User: The target is the RNA-binding protein KhpA, from Bacteria candidate phyla.

Target sequence: MEDLLKYILEQIASSPEKIKVERSDEEAATVFTINAKDEDKGKIIGKGGKNIKAIRDIVSIIARKENKRVFLKVE

Starting nanobody, numbered sequentially along the chain: QVQLVESGGALVQPGGSLRLSCAASGFISSDAYMRWYRQAPGKEREWVAGMGDRDGTTSYEDSVKGRFTISRDDARNTVYLQMNSLKPEDTAVYYCNVLEYIDYWGQGTQVTVSS

Computed backbone of the complex, before any changes:
Amino acid sequence: MEDLLKYILEQIASSPEKIKVERSDEEAATVFTINAKDEDKGKIIGKGGKNIKAIRDIVSIIARKENKRVFLKVE
Amino acid sequence: QVQLVESGGALVQPGGSLRLSCAASGFISSDAYMRWYRQAPGKEREWVAGMGDRDGTTSYEDSVKGRFTISRDDARNTVYLQMNSLKPEDTAVYYCNVLEYIDYWGQGTQVTVSS
Repeated sequence: MEDLLKYILEQIASSPEKIKVERSDEEAATVFTINAKDEDKGKIIGKGGKNIKAIRDIVSIIARKENKRVFLKVE
Repeated sequence: QVQLVESGGALVQPGGSLRLSCAASGFISSDAYMRWYRQAPGKEREWVAGMGDRDGTTSYEDSVKGRFTISRDDARNTVYLQMNSLKPEDTAVYYCNVLEYIDYWGQGTQVTVSS
């Protein structure tokens, strides 16, 4: 999951080398914290959050095997 | 933009019950991750409970399992924390948190459990 998320973000970003992903596990949820250059945050989120929601949906398909919900946070 | 307001904190005796409410102003997606945190004096804020989505999947910190229940009422745009069998170590400021792609935090409500 983390590798897929990072791959997608790197394809969107102008500065892919600045993409960092941190994983935090809770009992029934996994939260990925995304750090990116300020100019890339808008691209990752998209208008009205459309991009970040689509990215979450893709990653969540992979996460179904772990019976955990995936959430994305942009810092 | 979402604003969160907690209420329901009070002084109670050990063994008592409280229900905390977190009212949201603004739209909360059905996909939002809703959480309760608490911070006792001199300690770091700690996660207490989470509710992942509309399927009702919930999770709890070990010390509150079986005593606390997180729930939501979509019609009222409100998240609840039912706290039963309260203990003095549950004394803290309780914070509501909603995560879509950024964190939204309430200002907190004080719960004091005193013998």

Model: The structures are models, and every verdict on binding is a prediction drawn from them rather than a measurement.

User: The first step makes D31M and L99D in the binder. What happens?

Model: Binder D31 has a backbone hydrogen bond to target R56, and L99 rests against target V31 and K73. The pair is predicted to be very damaging, and no reliable bound arrangement emerges. A charge may suit the nonpolar contact at 99 poorly, but neither edit is tested alone.

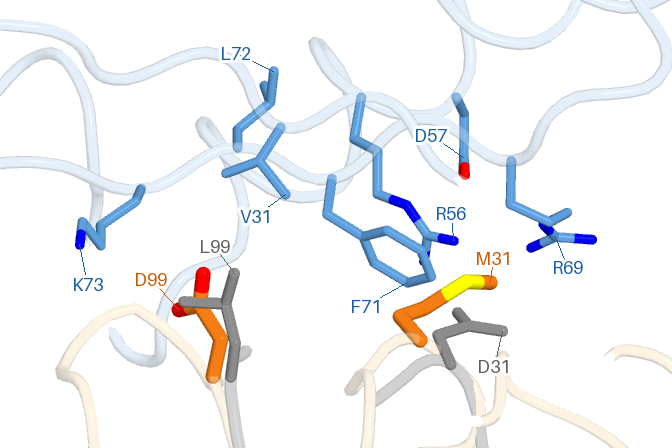
D31M and L99D laid onto the earlier pose near target V31, R56 and K73, with old side chains gray, new ones orange and target residues blue. In every panel, a dashed line is a polar contact in that particular model; the text follows the consensus of the predictions, so the two can differ.

User: What about E100D on the starting design?

Model: E100, in the binder's CDR3, only grazes target L72. The edit is predicted to be advantageous and becomes the running best. D100 makes no lasting contact, but binder Y101 gains packing against target R56 and L72, so the shorter side chain may help its neighbor settle.

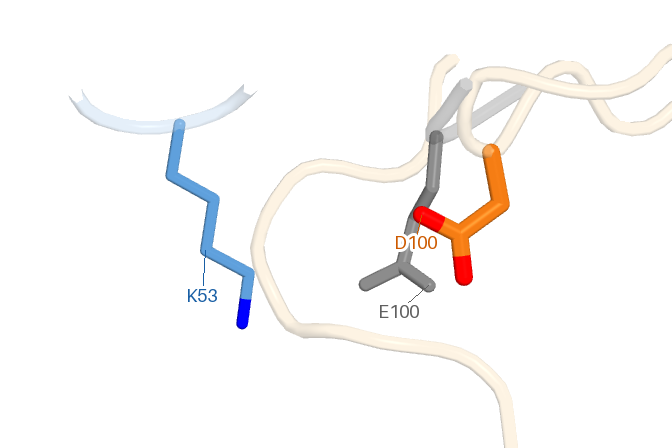
E100D near target K53.

User: And D31I with R35Y?

Model: Both CDR1 residues form salt bridges, D31 with target R56 and R35 with target E26. Predicted binding is far weaker, with no dependable pose, so both edits are dropped. Removing two complementary charges is a plausible cause.

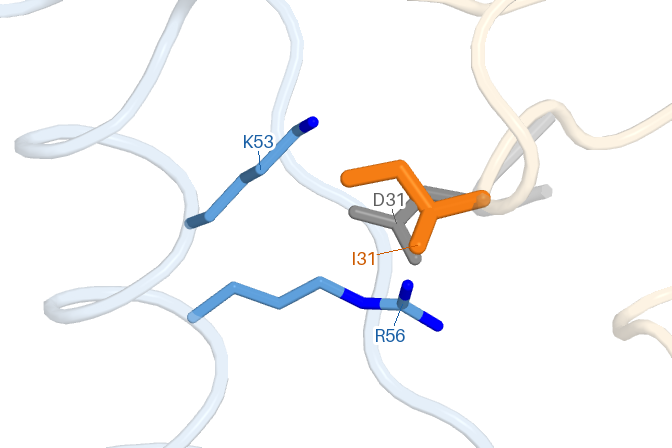
D31I laid onto the earlier pose beside target K53 and R56.

User: What does R54D do?

Model: R54, in CDR2, has no stable partner on the target. The edit is predicted to be tolerated, with binding about level, and is not kept. Binder D54 pairs with target R69, while target K53 gains a salt bridge to binder D31 and loses contact with binder Y101. These changes may offset one another.

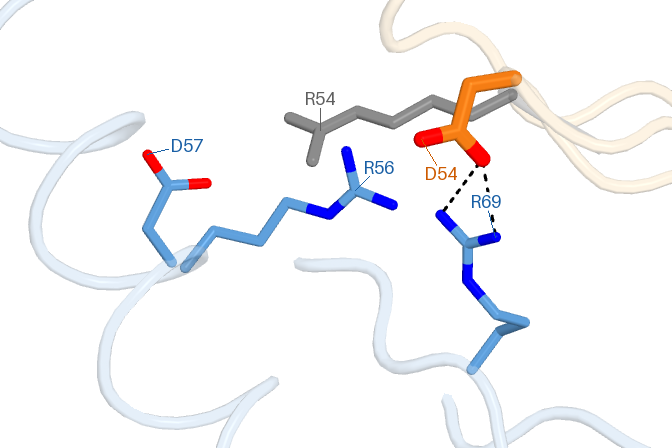
R54D with target R56, D57 and R69.

User: How does L99V fare?

Model: Binder L99 lies against target K73. The variant is predicted to bind worse, so leucine stays. Valine still reaches K73, but binder D53 loses target R56 and F71, binder Y101 loses target R56, and binder D103 approaches the like charge of target E75. The cost may lie in how the surrounding loops settle.

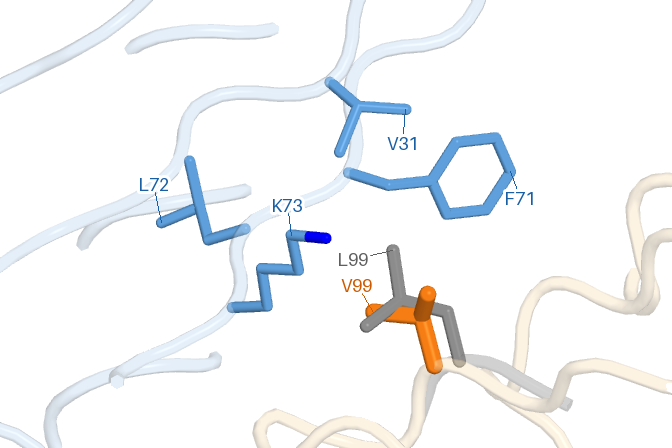
L99V with target V31, F71, L72 and K73.

User: What about Y33M, G52A and L99F together?

Model: Binder Y33 hydrogen-bonds to target E26 and packs against E26, A29, V31 and F71. Binder G52 brushes target F71, and L99 meets target K73. The combination is computed to be highly unfavorable, yields no trustworthy pose and is discarded. Losing tyrosine's ring and hydroxyl may matter, though the three edits cannot be separated.

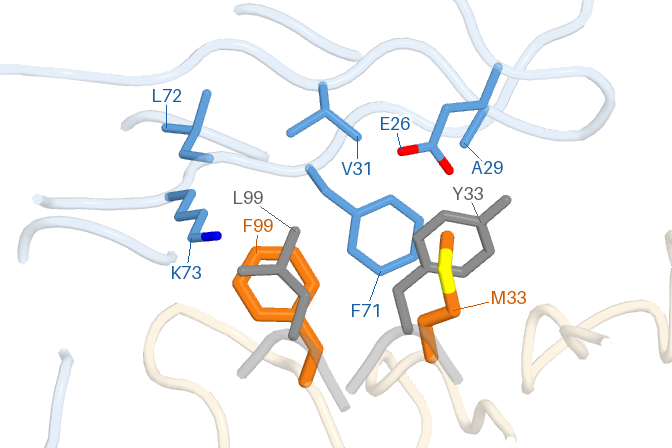
Y33M and L99F with target E26, V31, F71 and K73.

User: And Y33H, G52P and R54Y?

Model: Binder Y33 spans the patch from target E26 to F71, G52 skims that phenylalanine, and R54 has no steady contact. The set is predicted to be tolerated, without a gain, so the running best stands. Binder H33 keeps the E26 hydrogen bond and F71 contact, P52 meets target R69 and F71, and Y54 stays free. Another hydrogen-bonding ring can apparently serve at 33, at least in this company.

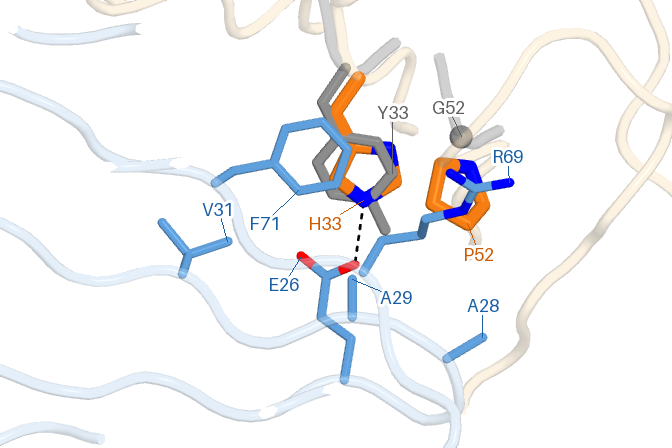
Y33H and G52P with target E26, R69 and F71.

User: What comes of D53M, L99E and D103Q?

Model: Binder D53 forms salt bridges with target R56 and R69 and touches F71. Binder L99 and D103 both lean on target K73, D103 through a salt bridge too. The edits are expected to reduce affinity sharply and are rejected. No convincing complex forms, perhaps because two paired charges vanish while a nonpolar contact becomes charged.

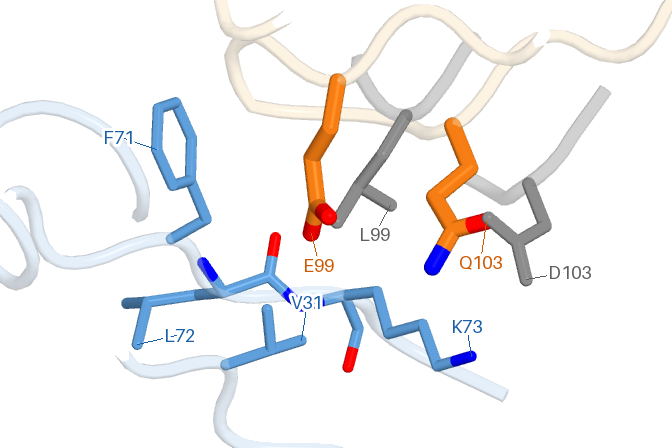
L99E and D103Q with target V31, F71 and K73.

User: What about Y101D alone?

Model: Binder Y101 nestles against target I52, K53, R56 and L72, and its backbone hydrogen-bonds to that of target V74. Predicted binding is much weaker, with no reliable pose, so tyrosine stays. A short, charged aspartate probably cannot replace a broad ring covering both helix and strand.

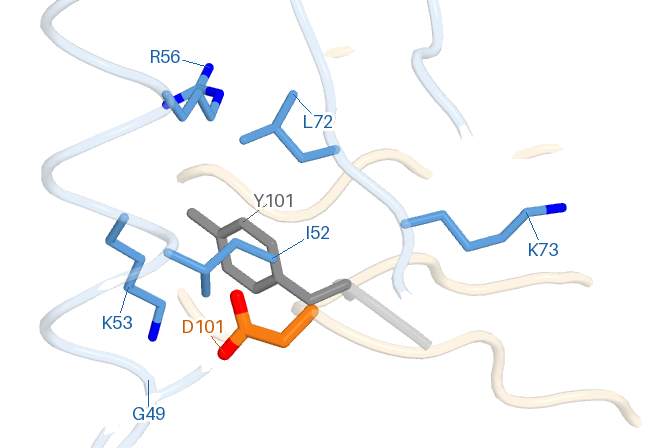
Y101D with target I52, K53, R56 and L72.

User: And D53L with D103I?

Model: Binder D53 pairs with target R56 and R69, and D103 with target K73. This step is predicted to be severely damaging and is dropped. The model finds no dependable arrangement, plausibly because hydrocarbon side chains cannot balance those positive charges.

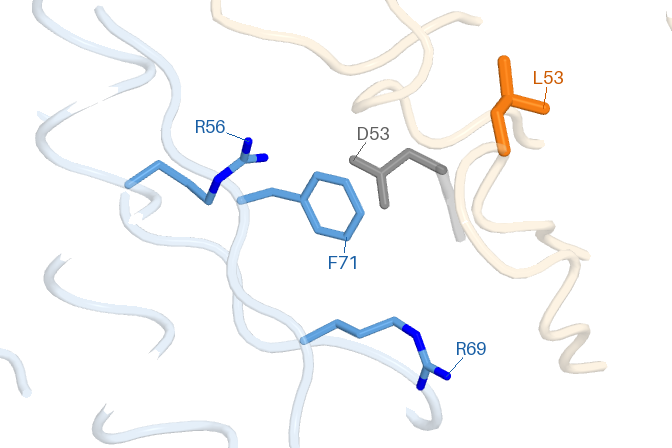
D53L with target R56, R69 and F71.

User: How do R54D, G56R and D103E fare?

Model: Binder R54 and G56 have no lasting contacts, while D103 packs and pairs with target K73. The trio is expected to enhance affinity and joins E100D in the running best. E103 keeps both interactions, binder D54 and T57 engage target R69, and the binder's new R56 finds no steady partner. R54D alone was neutral, so the gain probably needs at least one of the other edits.

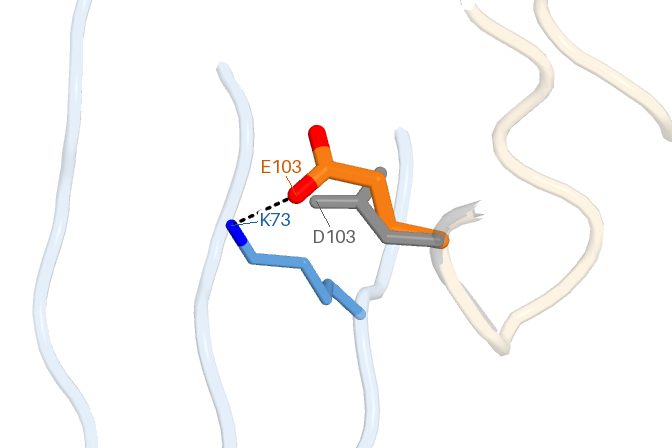
D103E with target K73.

User: What does M34S do?

Model: M34, in CDR1, makes no stable target contact. The edit is computed to be unfavorable and is not kept. Serine makes none either, but binder T57 loses target R69, and binder K65 loses its salt bridge to target E27. Methionine may support the binding face from within the fold.

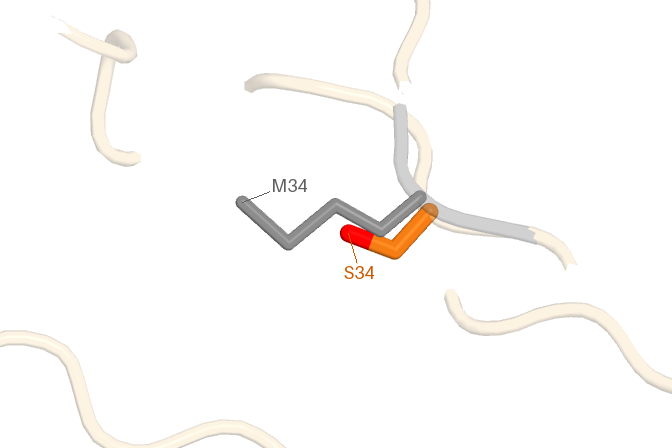
M34S, with no target residue close enough to draw.

User: What about L99V on this running best?

Model: Here binder L99 touches target V31 and K73. The variant is predicted to bind worse and is set aside. Valine keeps only K73, and like charges draw close: binder R35 to target K73, and binder E103 to target E75. Its shorter reach may fit this version of the interface less well.

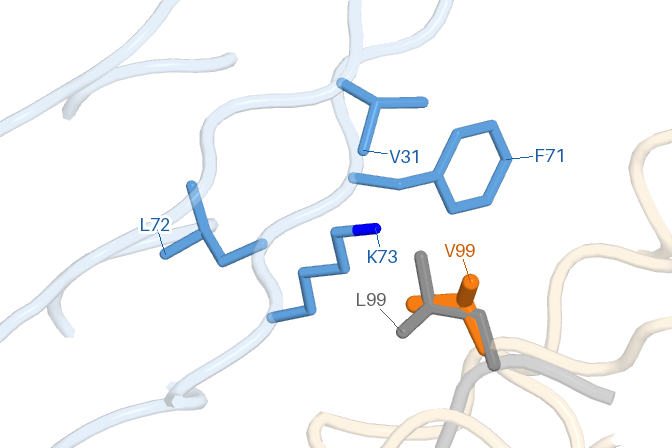
L99V beside target V31, F71, L72 and K73.

User: And G52A with D53N?

Model: Binder G52 just reaches target F71, and D53 bridges to target R56 and R69. Predicted binding is stronger, and both edits are carried forward. A52 lightly touches target R69 and F71, while N53 has no steady contact. Binder D55 now pairs with R69, and S59 hydrogen-bonds to the backbone of target A28, though Y101 loses target R56 and L72. CDR2 may sit better overall, but neither edit can take sole credit.

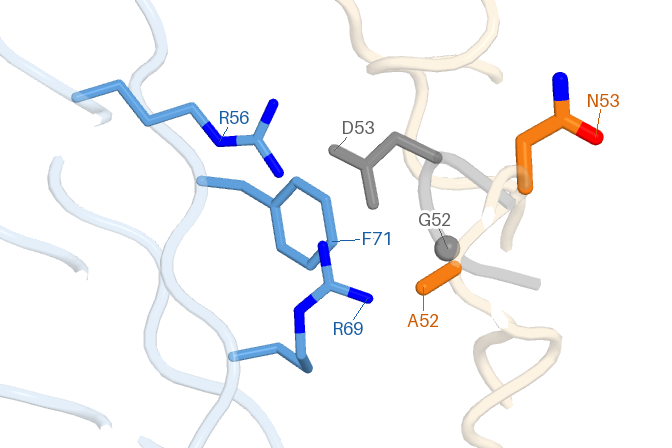
G52A and D53N with target R56, R69 and F71.

User: What happens with R35D and L99R?

Model: Binder R35 pairs with target E26, and L99 rests on target K73. The result is computed to be strongly unfavorable and is discarded. The pose shifts: D35 pairs with target R69, R99 takes over E26, and binder Y33 loses its hold on target E26 and A29. The new salt bridges apparently cannot repay that disruption.

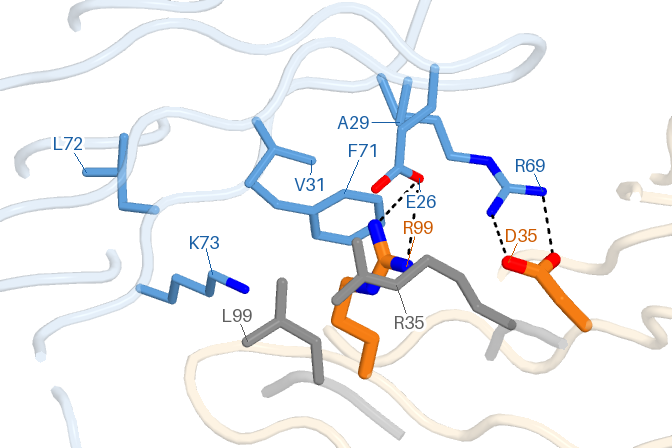
R35D and L99R with target E26, R69, F71 and K73.

User: How does L99V do with A52 and N53 in the binder?

Model: Binder L99 contacts target K73. This time the edit is predicted to be advantageous, and it enters the running best. Valine keeps K73, while binder Y101 regains target L72 and leaves I45 and G49. Only G52A and D53N distinguish this background from the previous attempt, so the effect seems to depend on CDR2, though the contacts do not fully explain how.

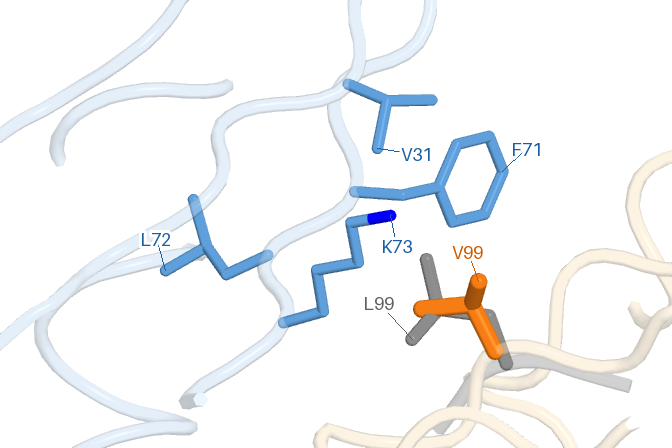
L99V near target V31, F71, L72 and K73.

User: What about Y33D?

Model: Binder Y33 still hydrogen-bonds to target E26 and covers A29, V31 and F71. The edit is expected to reduce affinity greatly, gives no credible pose and is rejected. Aspartate probably leaves the nonpolar patch bare while repelling E26.

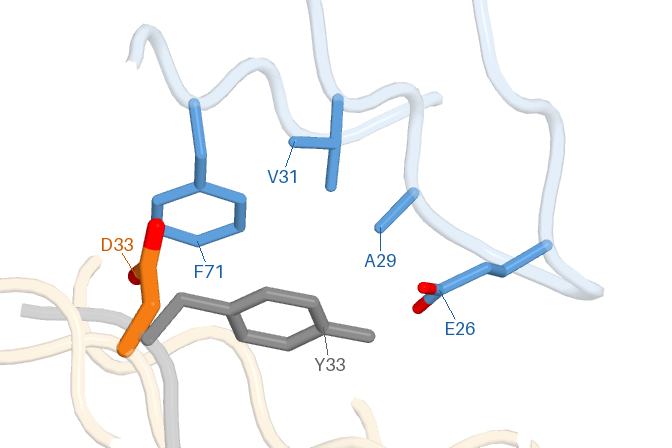
Y33D laid onto the earlier pose near target E26, A29, V31 and F71.

User: And D55P with S59A?

Model: Binder D55 pairs with target R69, while S59 lies against target E27 and A28 and hydrogen-bonds to the A28 backbone. The variant is predicted to bind far worse, so neither edit stays. P55 only grazes R69, and A59 keeps the packing without the hydrogen bond. Binder D54 also loses R69, and W47 loses target E26. The missing polar groups and proline's rigidity could both contribute.

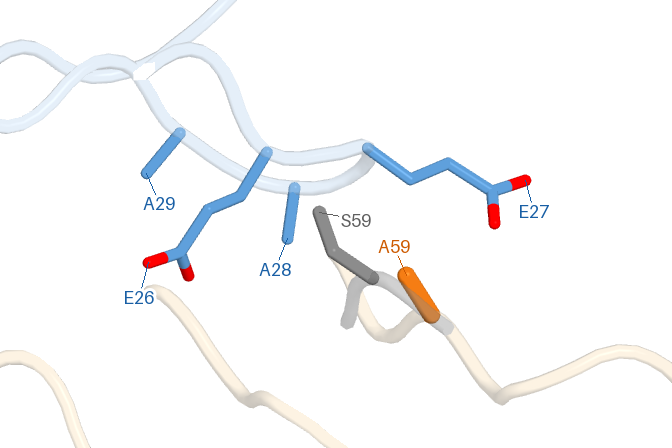
S59A with target E26, E27, A28 and A29.

User: Which design is best overall?

Model: It carries G52A, D53N, R54D, G56R, L99V, E100D and D103E. It is predicted to bind far better than the start, with a confidently modeled interface.

Its sequence: QVQLVESGGALVQPGGSLRLSCAASGFISSDAYMRWYRQAPGKEREWVAGMANDDRTTSYEDSVKGRFTISRDDARNTVYLQMNSLKPEDTAVYYCNVVDYIEYWGQGTQVTVSS

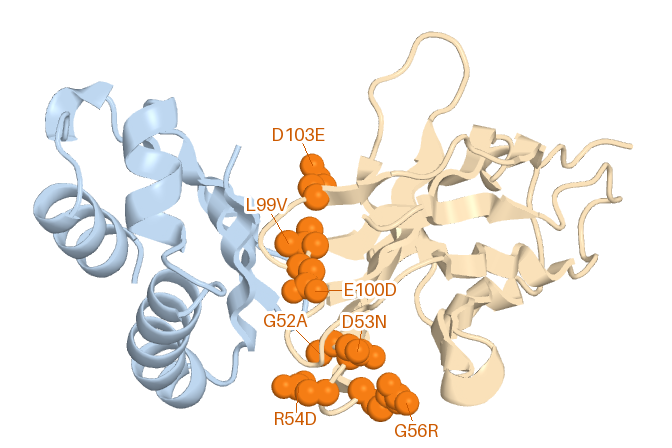
The whole final complex, with the target pale blue, the binder pale orange and side chains that differ from the start as orange spheres.

User: What does this target want from a binder?

Model: The predictions favor two aromatic anchors. Binder Y33 covers target A29, V31 and F71 while hydrogen-bonding to E26, and binder Y101 lies against target I52, K53, R56 and L72, with a backbone bond to V74. Aspartate at either position is predicted to be very damaging, whereas histidine at 33 is tolerated in one combination.

Around these anchors, they favor complementary charges: binder D31 for target R56, R35 for target E26, K65 for target E27, D54 and D55 for target R69, and an acidic residue at 103 for target K73. Binder W47, S59 and Y60 add hydrogen bonds to the target's loop from E26 to A28. Not every salt bridge is needed, since those of binder D53 are given up in a favorable step.

At binder 99, the predictions favor leucine or valine, depending on the rest of the design, and every combination placing a charge or ring there fares badly. They also argue against stripping several polar contacts at once, and against assuming that a residue with no target contact, such as binder M34, is free to change.